# Mutating a nanobody against a YciI family protein

The target is a YciI family protein from Telluribacter, possibly a single domain of it: MLYVIHAYDYTDEQALQRRLEVRPQHLETVRQLKADGHFVIGGALLSPDDQMIGSMMVVDFADETSLRQWLDHDPYVQGRVWEKIDVKPFREAKV

The starting nanobody, numbered sequentially like the target: QVQLVESGGGLVQAGGSLRLSCAASGRITGNYIIGWFRQAQGKEREFVATIFLAVPLTYYTNSVKGRFTISRDDATNTVYLQMNSLKPEDTAIYYCAALNIFDDYDRSDEKGYSYWGQGTQVTVSS

Structure prediction before any mutation:
Amino acid sequence: MLYVIHAYDYTDEQALQRRLEVRPQHLETVRQLKADGHFVIGGALLSPDDQMIGSMMVVDFADETSLRQWLDHDPYVQGRVWEKIDVKPFREAKV
Amino acid sequence: QVQLVESGGGLVQAGGSLRLSCAASGRITGNYIIGWFRQAQGKEREFVATIFLAVPLTYYTNSVKGRFTISRDDATNTVYLQMNSLKPEDTAIYYCAALNIFDDYDRSDEKGYSYWGQGTQVTVSS
């Protein structure tokens, strides 16, 4: 089942620093997710001046419960980078 | 579309100091990391230090911690490497390089750096 994830960073003055500090660990977890066949596409959401302010991912999981358990261990959750995480079932349009 | 020019290299006695400069031009933004790498004759190029342009983060290889300081002049797009307590083993060509943080980056891996200067020679005599 595909899910779309929109994650929104904290907005305090240290938020970008926290993201950049733990980003190597976050990217390693995403590489493992891709190697296991669960990652479709994802990246950083940007402000108009090209600063990272959040994330979007499309992922393939059996159900939302297994996805939420995986998200709980993401370095961006543990490092207080992502303040809010929206998860929705997703169907790709065939064009 | 980023150009980097190193300066400040030279010959110095062991225990001495040098300050290297990396002047950046072109479309350098807060989305870049600037790194210093060095290559001694007959050796592979190795990571020395890195500075983030958007936030106050710096990182150093262990052999230079406490002796080298990387810094940035916010007004001039210039990154400095202050090298104190220099040793003969610090002798190398020093390169500055730029990494876009949107690439798959490891700040200590030269393969992630897209723009490189020509290098400046540092020679530390005993």
């Amino acid at each position: 089942m595909l899910y779309v994830i929109h994650a929104y960073d904290y907005t305090d003055e240290q938020a970008l620093q926290r993201r950049l500090e733990v980003r190597p660990q976050h990217l390693e977890t995403v590489r493992q997710l891709k190697a296991d066949g669960h990652f479709v596409i994802g990246g950083a959401l940007l402000s108009p001046d090209d600063q990272m302010i959040g994330s979007m991912m499309v992922v393939d999981f059996a159900d939302e419960t297994s996805l939420r358990q995986w998200l709980d261990h993401d370095p961006y959750v543990q490092g207080r980078v992502w303040e809010k995480i929206d998860v929705k079932p997703f169907r790709e349009a065939k064009v | 579309q980023v150009q980097l020019v190193e300066s400040g290299g030279g010959l110095v006695q062991a225990g001495g100091s040098l300050r290297l400069s990396c002047a950046a031009s072109g479309r350098i933004t807060g989305n870049y990391i600037i790194g210093w790498f060095r290559q001694a004759q007959g050796k592979e190029r190795e990571f020395v230090a890195t500075i983030f342009l958007a936030v106050p983060l710096t990182y150093y290889t262990n052999s230079v911690k406490g002796r080298f300081t990387i810094s940035r002049d916010d007004a001039t797009n210039t990154v400095y490497l202050q090298m104190n307590s220099l040793k003969p083993e610090d002798t190398a060509i020093y390169y500055c390089a730029a990494l876009n943080i949107f690439d798959d980056y490891d700040r200590s891996d030269e393969k992630g750096y897209s723009y490189w200067g020509q290098g400046t020679q540092v020679t530390v005599s005993s």

All structures and binding effects described here are computed predictions, and only experiments could confirm them.

## 1. Phe102Leu and Ser114Lys

Under Phe102Leu and Ser114Lys, binding to the target is predicted to be better. Both mutations lie in CDR3, the binder's third variable loop. Leu102 packs against the target's Leu46 and Met52 just as phenylalanine did, so this hydrophobic patch does not seem to need an aromatic ring. Neither serine nor lysine at 114 holds a steady contact.

Elsewhere, the binder's Ile101 gains packing against target Leu20, while its Asp104 loses a salt bridge to target Arg31. The gain cannot be assigned to either mutation alone, and both enter the running best.

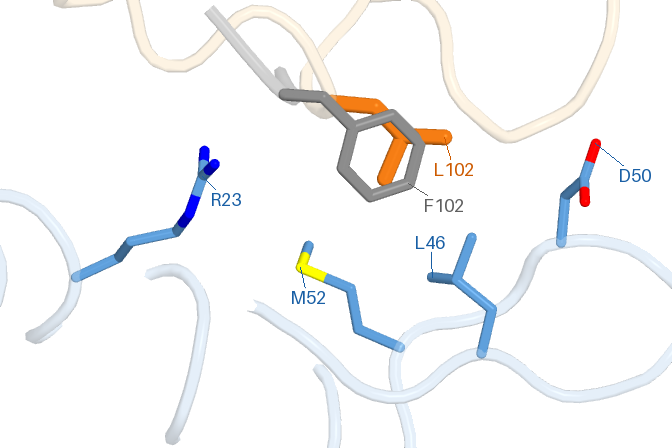
Phe102Leu beside target Arg23, Leu46, Asp50 and Met52, with the old side chain in gray, the new one in orange and target residues in blue. The close-ups each come from a single predicted structure, whose polar contacts are dashed; only those that persist from model to model count as bonds in the text.

## 2. Ile101Val

Here is what Ile101Val does to this binder: it leaves predicted affinity about the same. In CDR3, Ile101 packs against the target's Leu20 and Met52, and its backbone forms a hydrogen bond to Arg23. Valine, one carbon shorter, loses the packing but keeps the bond, which suggests that the backbone matters more here than the extra carbon. The running best is unchanged.

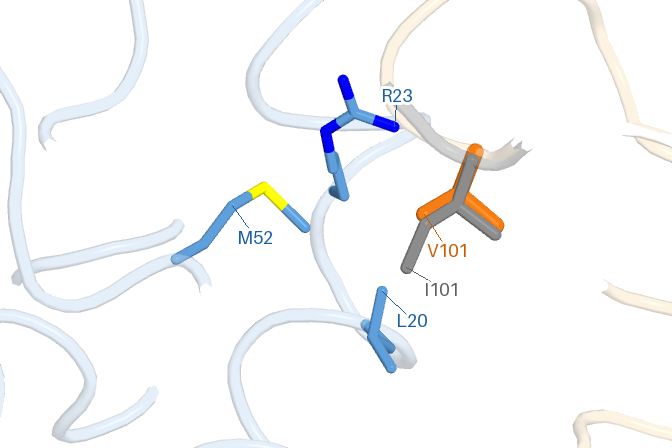
Ile101Val with target Leu20, Arg23 and Met52.

## 3. Asp106Tyr

Predicted affinity after Asp106Tyr is essentially unchanged. This CDR3 aspartate has no steady partner, whereas tyrosine packs on the target's Pro24 and forms hydrogen bonds to the Pro24 backbone, Glu28 and Arg31. The backbone of the binder's Asp103 also gains a bond to target Arg23.

These additions bring no clear benefit, perhaps because surface hydrogen bonds largely replace bonds to water. The mutation is not carried forward.

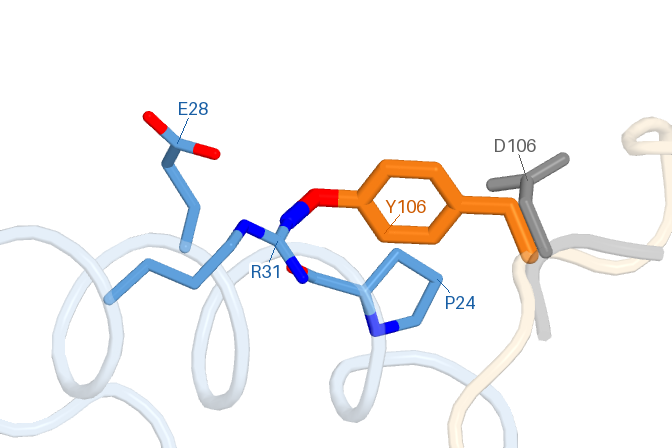
Asp106Tyr with target Pro24, Glu28 and Arg31.

## 4. Phe52Val and Ala54Phe

Phe52Val with Ala54Phe is likely a major setback. In the running best, Phe52 of CDR2 rests against Leu20 on a target helix, and Ala54 only grazes target Leu16. The candidate cannot be placed on the target with confidence, so its contacts are unknown. Removing a ring from one position and adding one nearby may spoil the loop's fit, but the two effects cannot be separated. Both mutations are dropped.

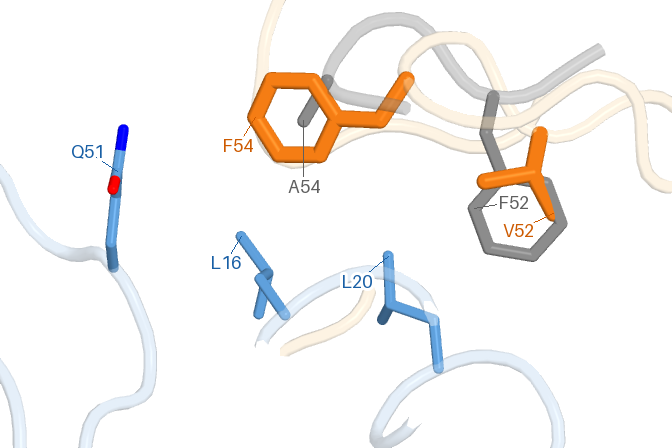
Phe52Val and Ala54Phe with target Leu16, Leu20 and Gln51.

## 5. Leu102Pro and Arg107Ile

Swapping in Leu102Pro and Arg107Ile is expected to leave a much weaker binder. Before the change, Leu102 packs on the target's Leu46 and Met52, and Arg107 lightly brushes Pro24. Afterward, no reliable binding arrangement emerges. Proline restricts the backbone and lacks leucine's reach, so it could disrupt CDR3, although Arg107Ile may contribute too. Neither is kept.

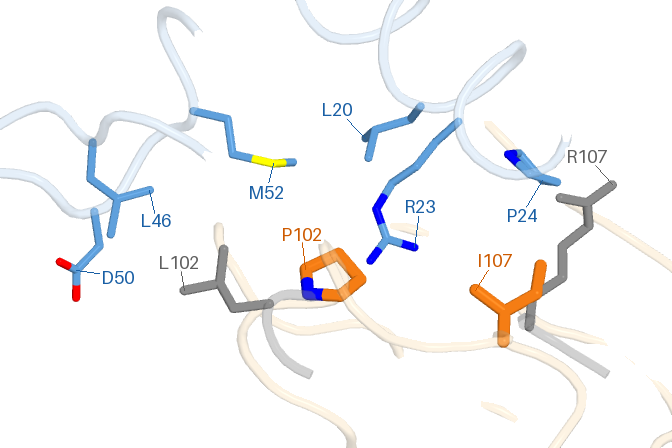
Leu102Pro and Arg107Ile with target Leu20, Arg23, Pro24, Leu46, Asp50 and Met52.

## 6. Gly30Lys and Ile101Val

Under Gly30Lys and Ile101Val, predicted binding is better. Val101 again gives up packing on the target's Leu20 and Met52 while keeping its backbone bond to Arg23. Position 30, in CDR1, makes no lasting contact as either glycine or lysine.

Because Ile101Val alone was neutral in candidate 2, the gain seems to come from Lys30 or from the combination. The contacts do not explain it. Both mutations join the running best.

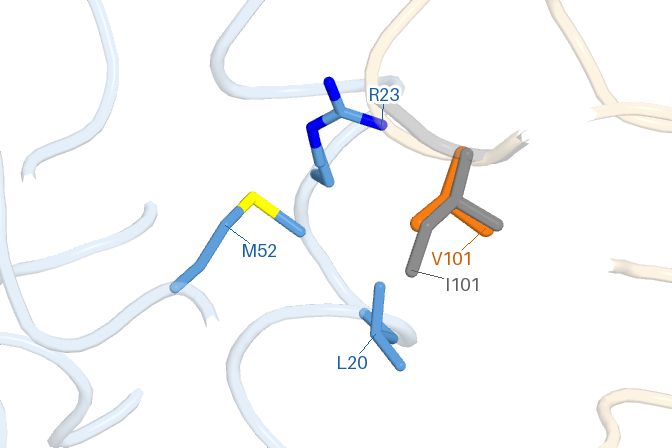
Ile101Val with target Leu20, Arg23 and Met52.

## 7. Lys30Arg and Gly112Ser

Here is what Lys30Arg and Gly112Ser do to this binder: they lower predicted affinity sharply. Neither position 30 in CDR1 nor 112 in CDR3 touches the target steadily, before or after, yet the interface shifts. The binder's Leu57 loses its packing on target Leu20, Asp104 moves its salt bridge from target Arg23 to Arg31, and the Leu102 backbone gains a bond to Arg23.

An indirect effect on loop shape is plausible, though either mutation could be responsible. The running best keeps Lys30 and Gly112.

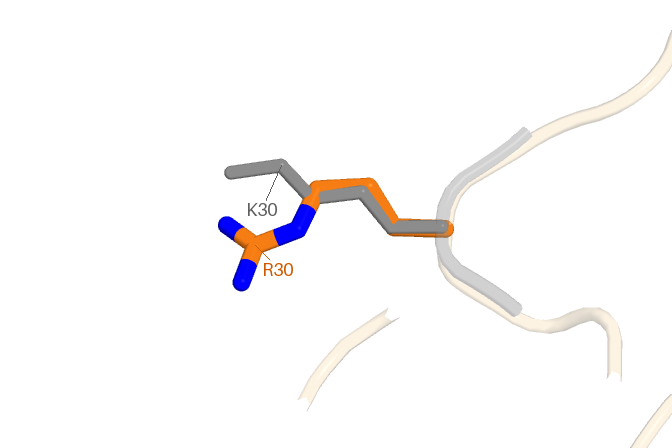
Lys30Arg, with no target residue close enough to be drawn.

## 8. Leu102Gln

Predicted affinity after Leu102Gln is greatly reduced. Glutamine still packs on the target's Met52 but loses Leu46. It forms a hydrogen bond to the backbone of target Asp50, and its own backbone bonds to Arg23. The binder's Asn31 also gains a bond to Asp50.

Meanwhile, the binder's Asp104 packs on target Leu27 and trades Arg23 for Arg31, and Leu57 leaves target Leu20. New polar contacts apparently cannot make up for an amide on a hydrophobic patch and the accompanying rearrangement. Leu102 stays.

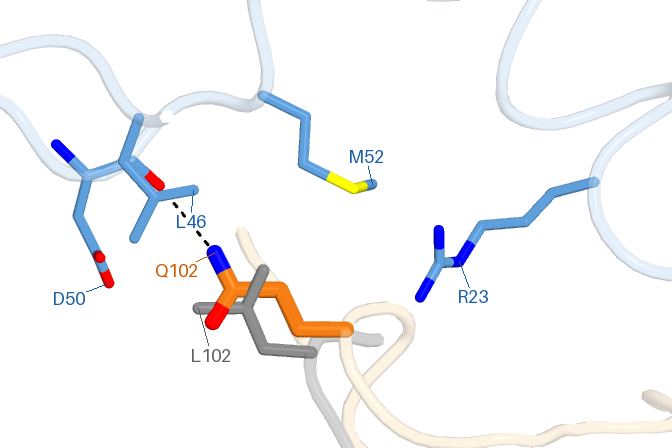
Leu102Gln with target Arg23, Leu46, Asp50 and Met52.

## 9. Ala54Met

Ala54Met is likely a setback. Alanine at this CDR2 position scarcely meets the target's Leu16, while methionine packs against both Leu16 and Gln51. The added contact does not explain the decline. One possibility, consistent with the phenylalanine in candidate 4, is that a large side chain here crowds the loop. Alanine is retained.

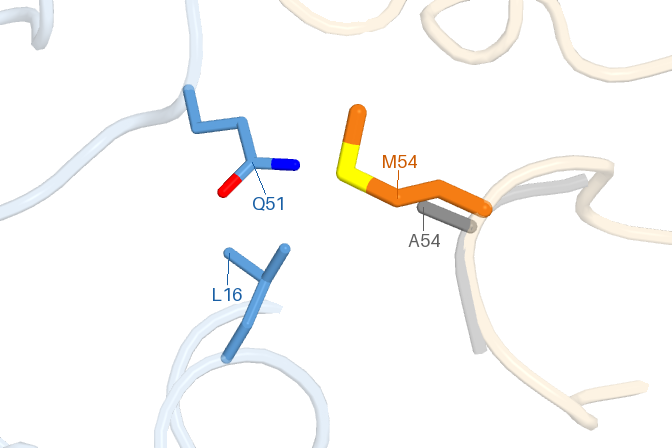
Ala54Met with target Leu16 and Gln51.

## 10. Leu57Ile

Swapping in Leu57Ile is predicted to leave a weaker binder. Leu57 of CDR2 lies against Gln17, Leu20 and Glu21 on the target helix. Isoleucine keeps Gln17 and Glu21 but misses Leu20. The two isomers are equally large, but isoleucine branches at the beta carbon, next to the backbone, which probably keeps it from reaching that hydrophobic partner. The running best keeps leucine.

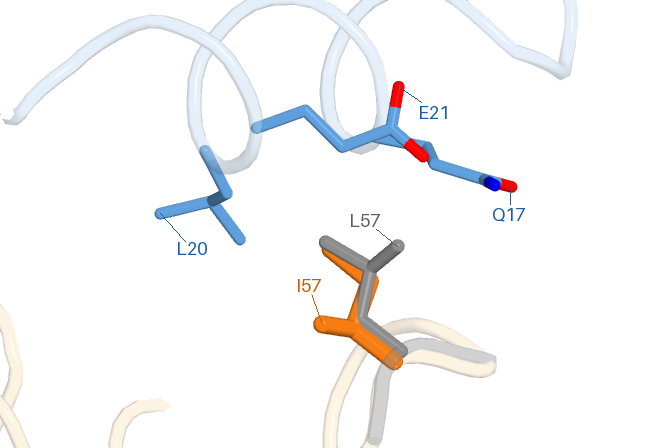
Leu57Ile with target Gln17, Leu20 and Glu21.

## 11. Asn31Leu and Asp104Asn

Under Asn31Leu and Asp104Asn, modelled binding is far worse. In CDR1, Asn31 forms a hydrogen bond to the backbone of the target's Asp50, whereas leucine can only pack against that residue. In CDR3, neutral Asn104 replaces the salt bridge to target Arg23 with a hydrogen bond to Arg31. The binder's Pro56 and Leu57 also lose their packing on target Gln17 and Leu20, respectively.

Each mutation removes a polar interaction that may help position the binder, so neither can be singled out. Both are discarded.

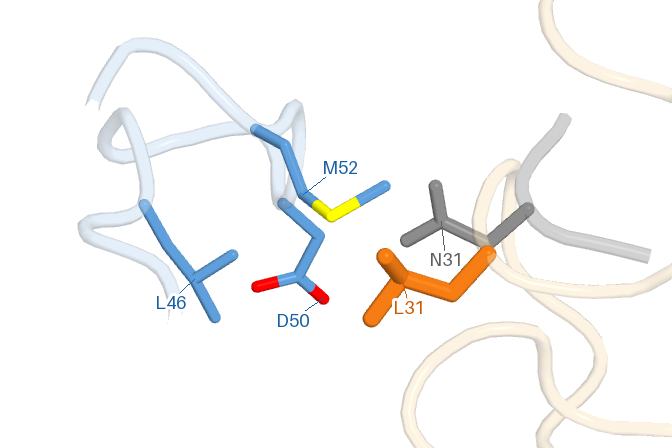
Asn31Leu with target Leu46, Asp50 and Met52.

## 12. Phe52Gly and Val101Leu

Here is what Phe52Gly and Val101Leu do to this binder: they lower expected affinity drastically. In the running best, Phe52 covers the target's Leu20 and the Val101 backbone bonds to Arg23. The candidate has no dependable modelled position on the target. Glycine removes the ring and loosens CDR2, and the result echoes candidate 4, but both candidates carry a second mutation, so the need for Phe52 remains an inference. The running best stands.

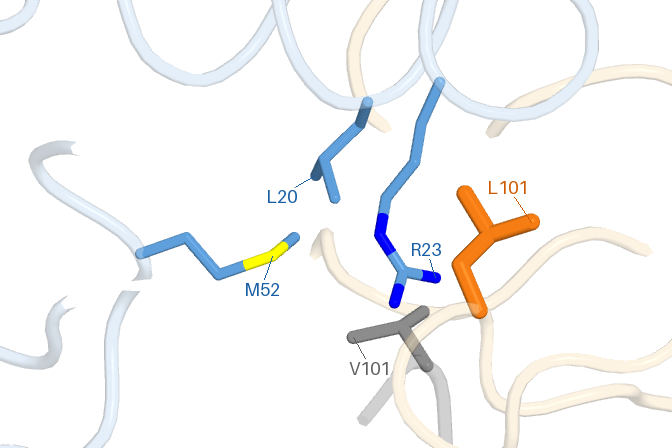
Val101Leu with target Leu20, Arg23 and Met52.

## 13. Leu102Ile

Predicted affinity after Leu102Ile is much reduced. Isoleucine keeps contact with Leu46 on the target's strand but loses Met52 in the nearby loop. Hydrophobicity alone therefore seems insufficient. Leucine and the original phenylalanine both branch farther from the backbone and touch both residues, which suggests that shape decides the fit. The mutation is not adopted.

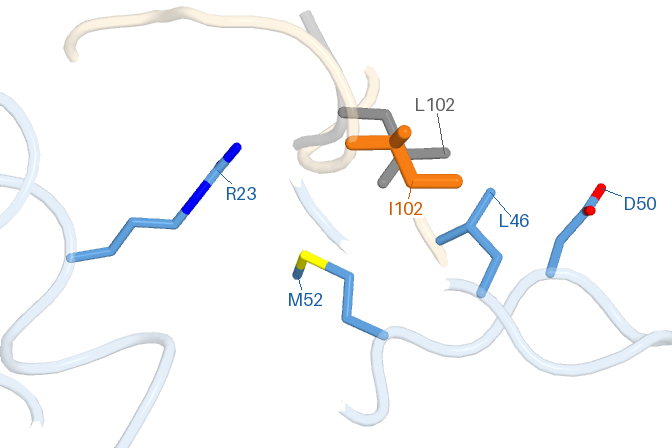
Leu102Ile with target Arg23, Leu46, Asp50 and Met52.

## 14. Leu102Val and Asp106Leu

Leu102Val with Asp106Leu is likely a severe setback. Where leucine packed on the target's Leu46 and Met52, Val102 only skims those residues, along with Arg23 and Asp50. Leu106 packs on target Pro24, which aspartate hardly reached. The loosened contact at 102 is the more plausible cause, although this pair alone cannot establish that. Neither mutation is carried forward.

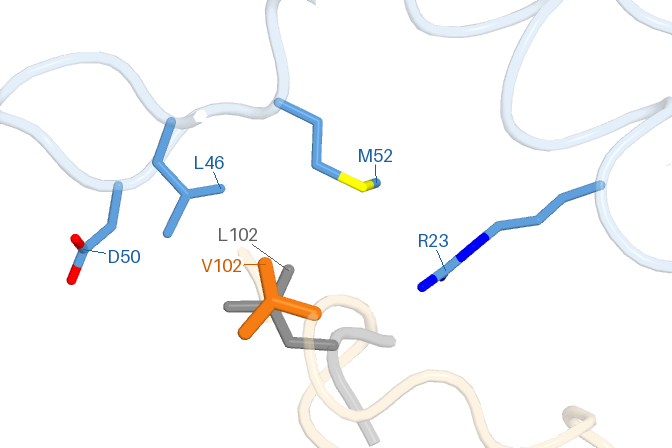
Leu102Val with target Arg23, Leu46, Asp50 and Met52.

## 15. Asn31Tyr and Val55Ile

Swapping in Asn31Tyr and Val55Ile is expected to leave a far weaker binder. Asn31 supplies the hydrogen bond to the target's Asp50 backbone, and Val55 of CDR2 nestles against Leu16, Gln17 and Leu20. With both enlarged, the predicted complex is too uncertain to show contacts. Tyrosine may be unable to reproduce the bond, or isoleucine may overfill a close fit. Both original residues stay.

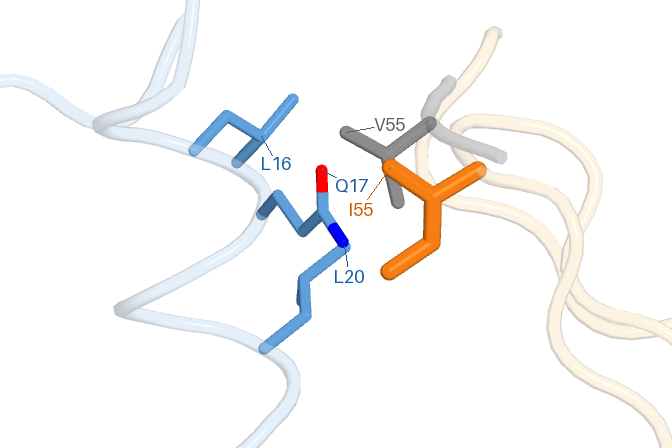
Val55Ile with target Leu16, Gln17 and Leu20.

## 16. Leu102Val

Under Leu102Val alone, predicted binding is far worse. Valine packs on the target's Leu46 but, like isoleucine, fails to hold Met52. This mutation is thus enough to cause a large decline without the Asp106Leu of candidate 14. It supports the inference that position 102 must span both target residues, and leucine remains in place.

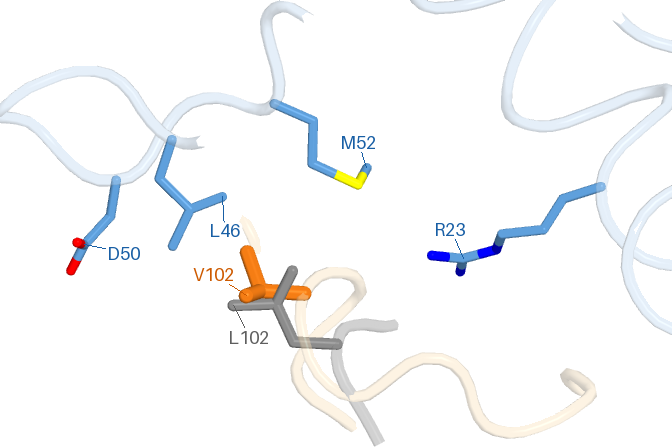
Leu102Val with target Arg23, Leu46, Asp50 and Met52.

## 17. Pro56Leu

Here is what Pro56Leu does to this binder: it lowers predicted affinity substantially. Pro56 packs on the target's Gln17, whereas leucine finds no steady partner, and the neighboring Leu57 loses target Leu20. Proline's rigid ring probably holds CDR2 in a shape that presents both residues to the helix. The running best keeps Pro56.

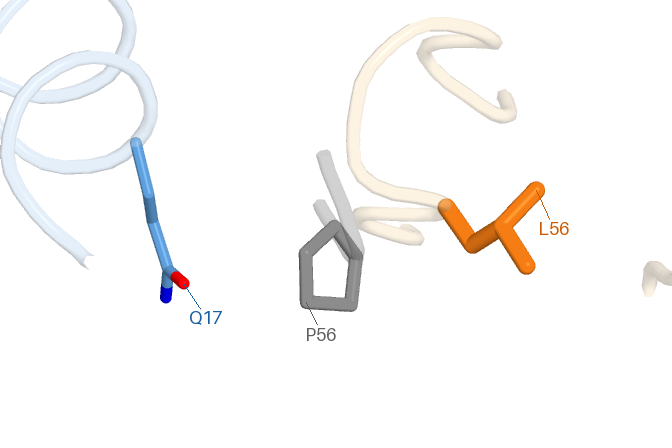
Pro56Leu with target Gln17.

## 18. Arg107Tyr

Predicted affinity after Arg107Tyr is improved. Arginine at this CDR3 position makes only glancing contact with the target's Pro24. Tyrosine packs against that proline and forms a hydrogen bond to the backbone of target Leu20. Aromatic rings sit well against proline, and the hydroxyl offers a polar anchor, which together may explain the gain. The mutation enters the running best.

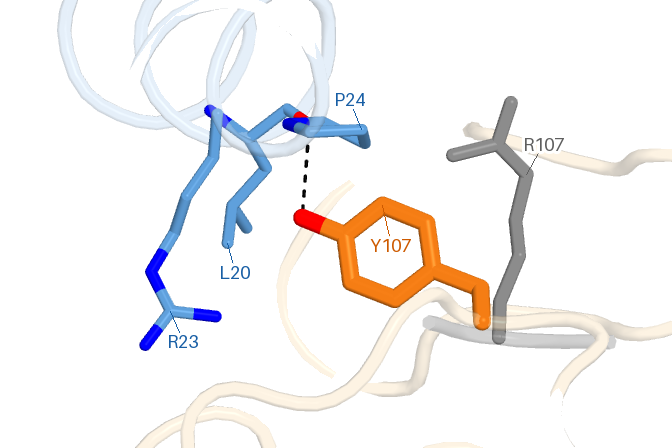
Arg107Tyr with target Leu20, Arg23 and Pro24.

## The final design

Candidate 18 is the best overall, carrying Gly30Lys, Ile101Val, Phe102Leu, Arg107Tyr and Ser114Lys. It is predicted to bind far better than the starting nanobody, and its interface is modelled with confidence.

Its sequence is: QVQLVESGGGLVQAGGSLRLSCAASGRITKNYIIGWFRQAQGKEREFVATIFLAVPLTYYTNSVKGRFTISRDDATNTVYLQMNSLKPEDTAIYYCAALNVLDDYDYSDEKGYKYWGQGTQVTVSS

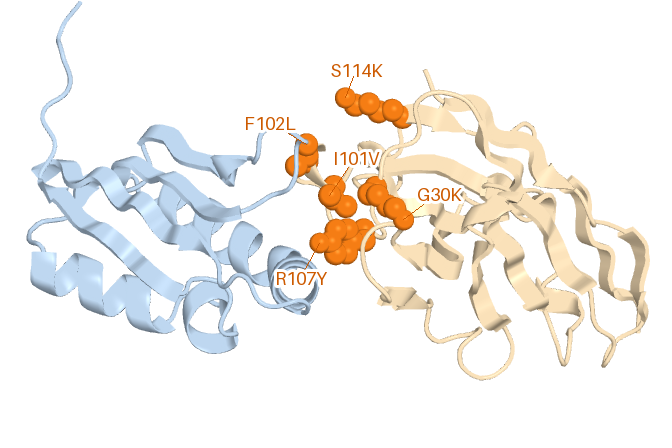
The final complex, with the target in pale blue, the binder in pale orange and the side chains that differ from the start as orange spheres.

## What this target wants from a binder

The predictions favor a closely fitted hydrophobic surface around the target's Leu20. In CDR2, the binder's Phe52, Val55 and Leu57 all pack on it, while Pro56 meets target Gln17 and probably sets the loop's shape. In CDR3, Val101 also packs on Leu20 in the final model, and Tyr107 bonds to its backbone while resting on Pro24. At the target's Leu46 and Met52, the predictions favor a nonpolar side chain at binder position 102 that reaches both, as leucine does.

The favored design also keeps its polar anchors: Asn31 bonds to the target's Asp50 backbone, and both the Val101 backbone and the Asp104 carboxylate engage target Arg23. The Asp104 backbone additionally bonds to target Arg31. Lys30 and Lys114 arrived in improved candidates but have no evident interface role.

The predictions disfavor beta-branched residues at 57 and 102, glutamine at 102, bulk at 54 and leucine in place of Pro56. Replacing Asn31, Phe52, Val55 or Asp104 also looks risky, though that evidence comes only from paired mutations. Extra contacts do not by themselves raise predicted affinity, and are worth seeking only while the packing on the target's Leu20, Leu46 and Met52 is preserved.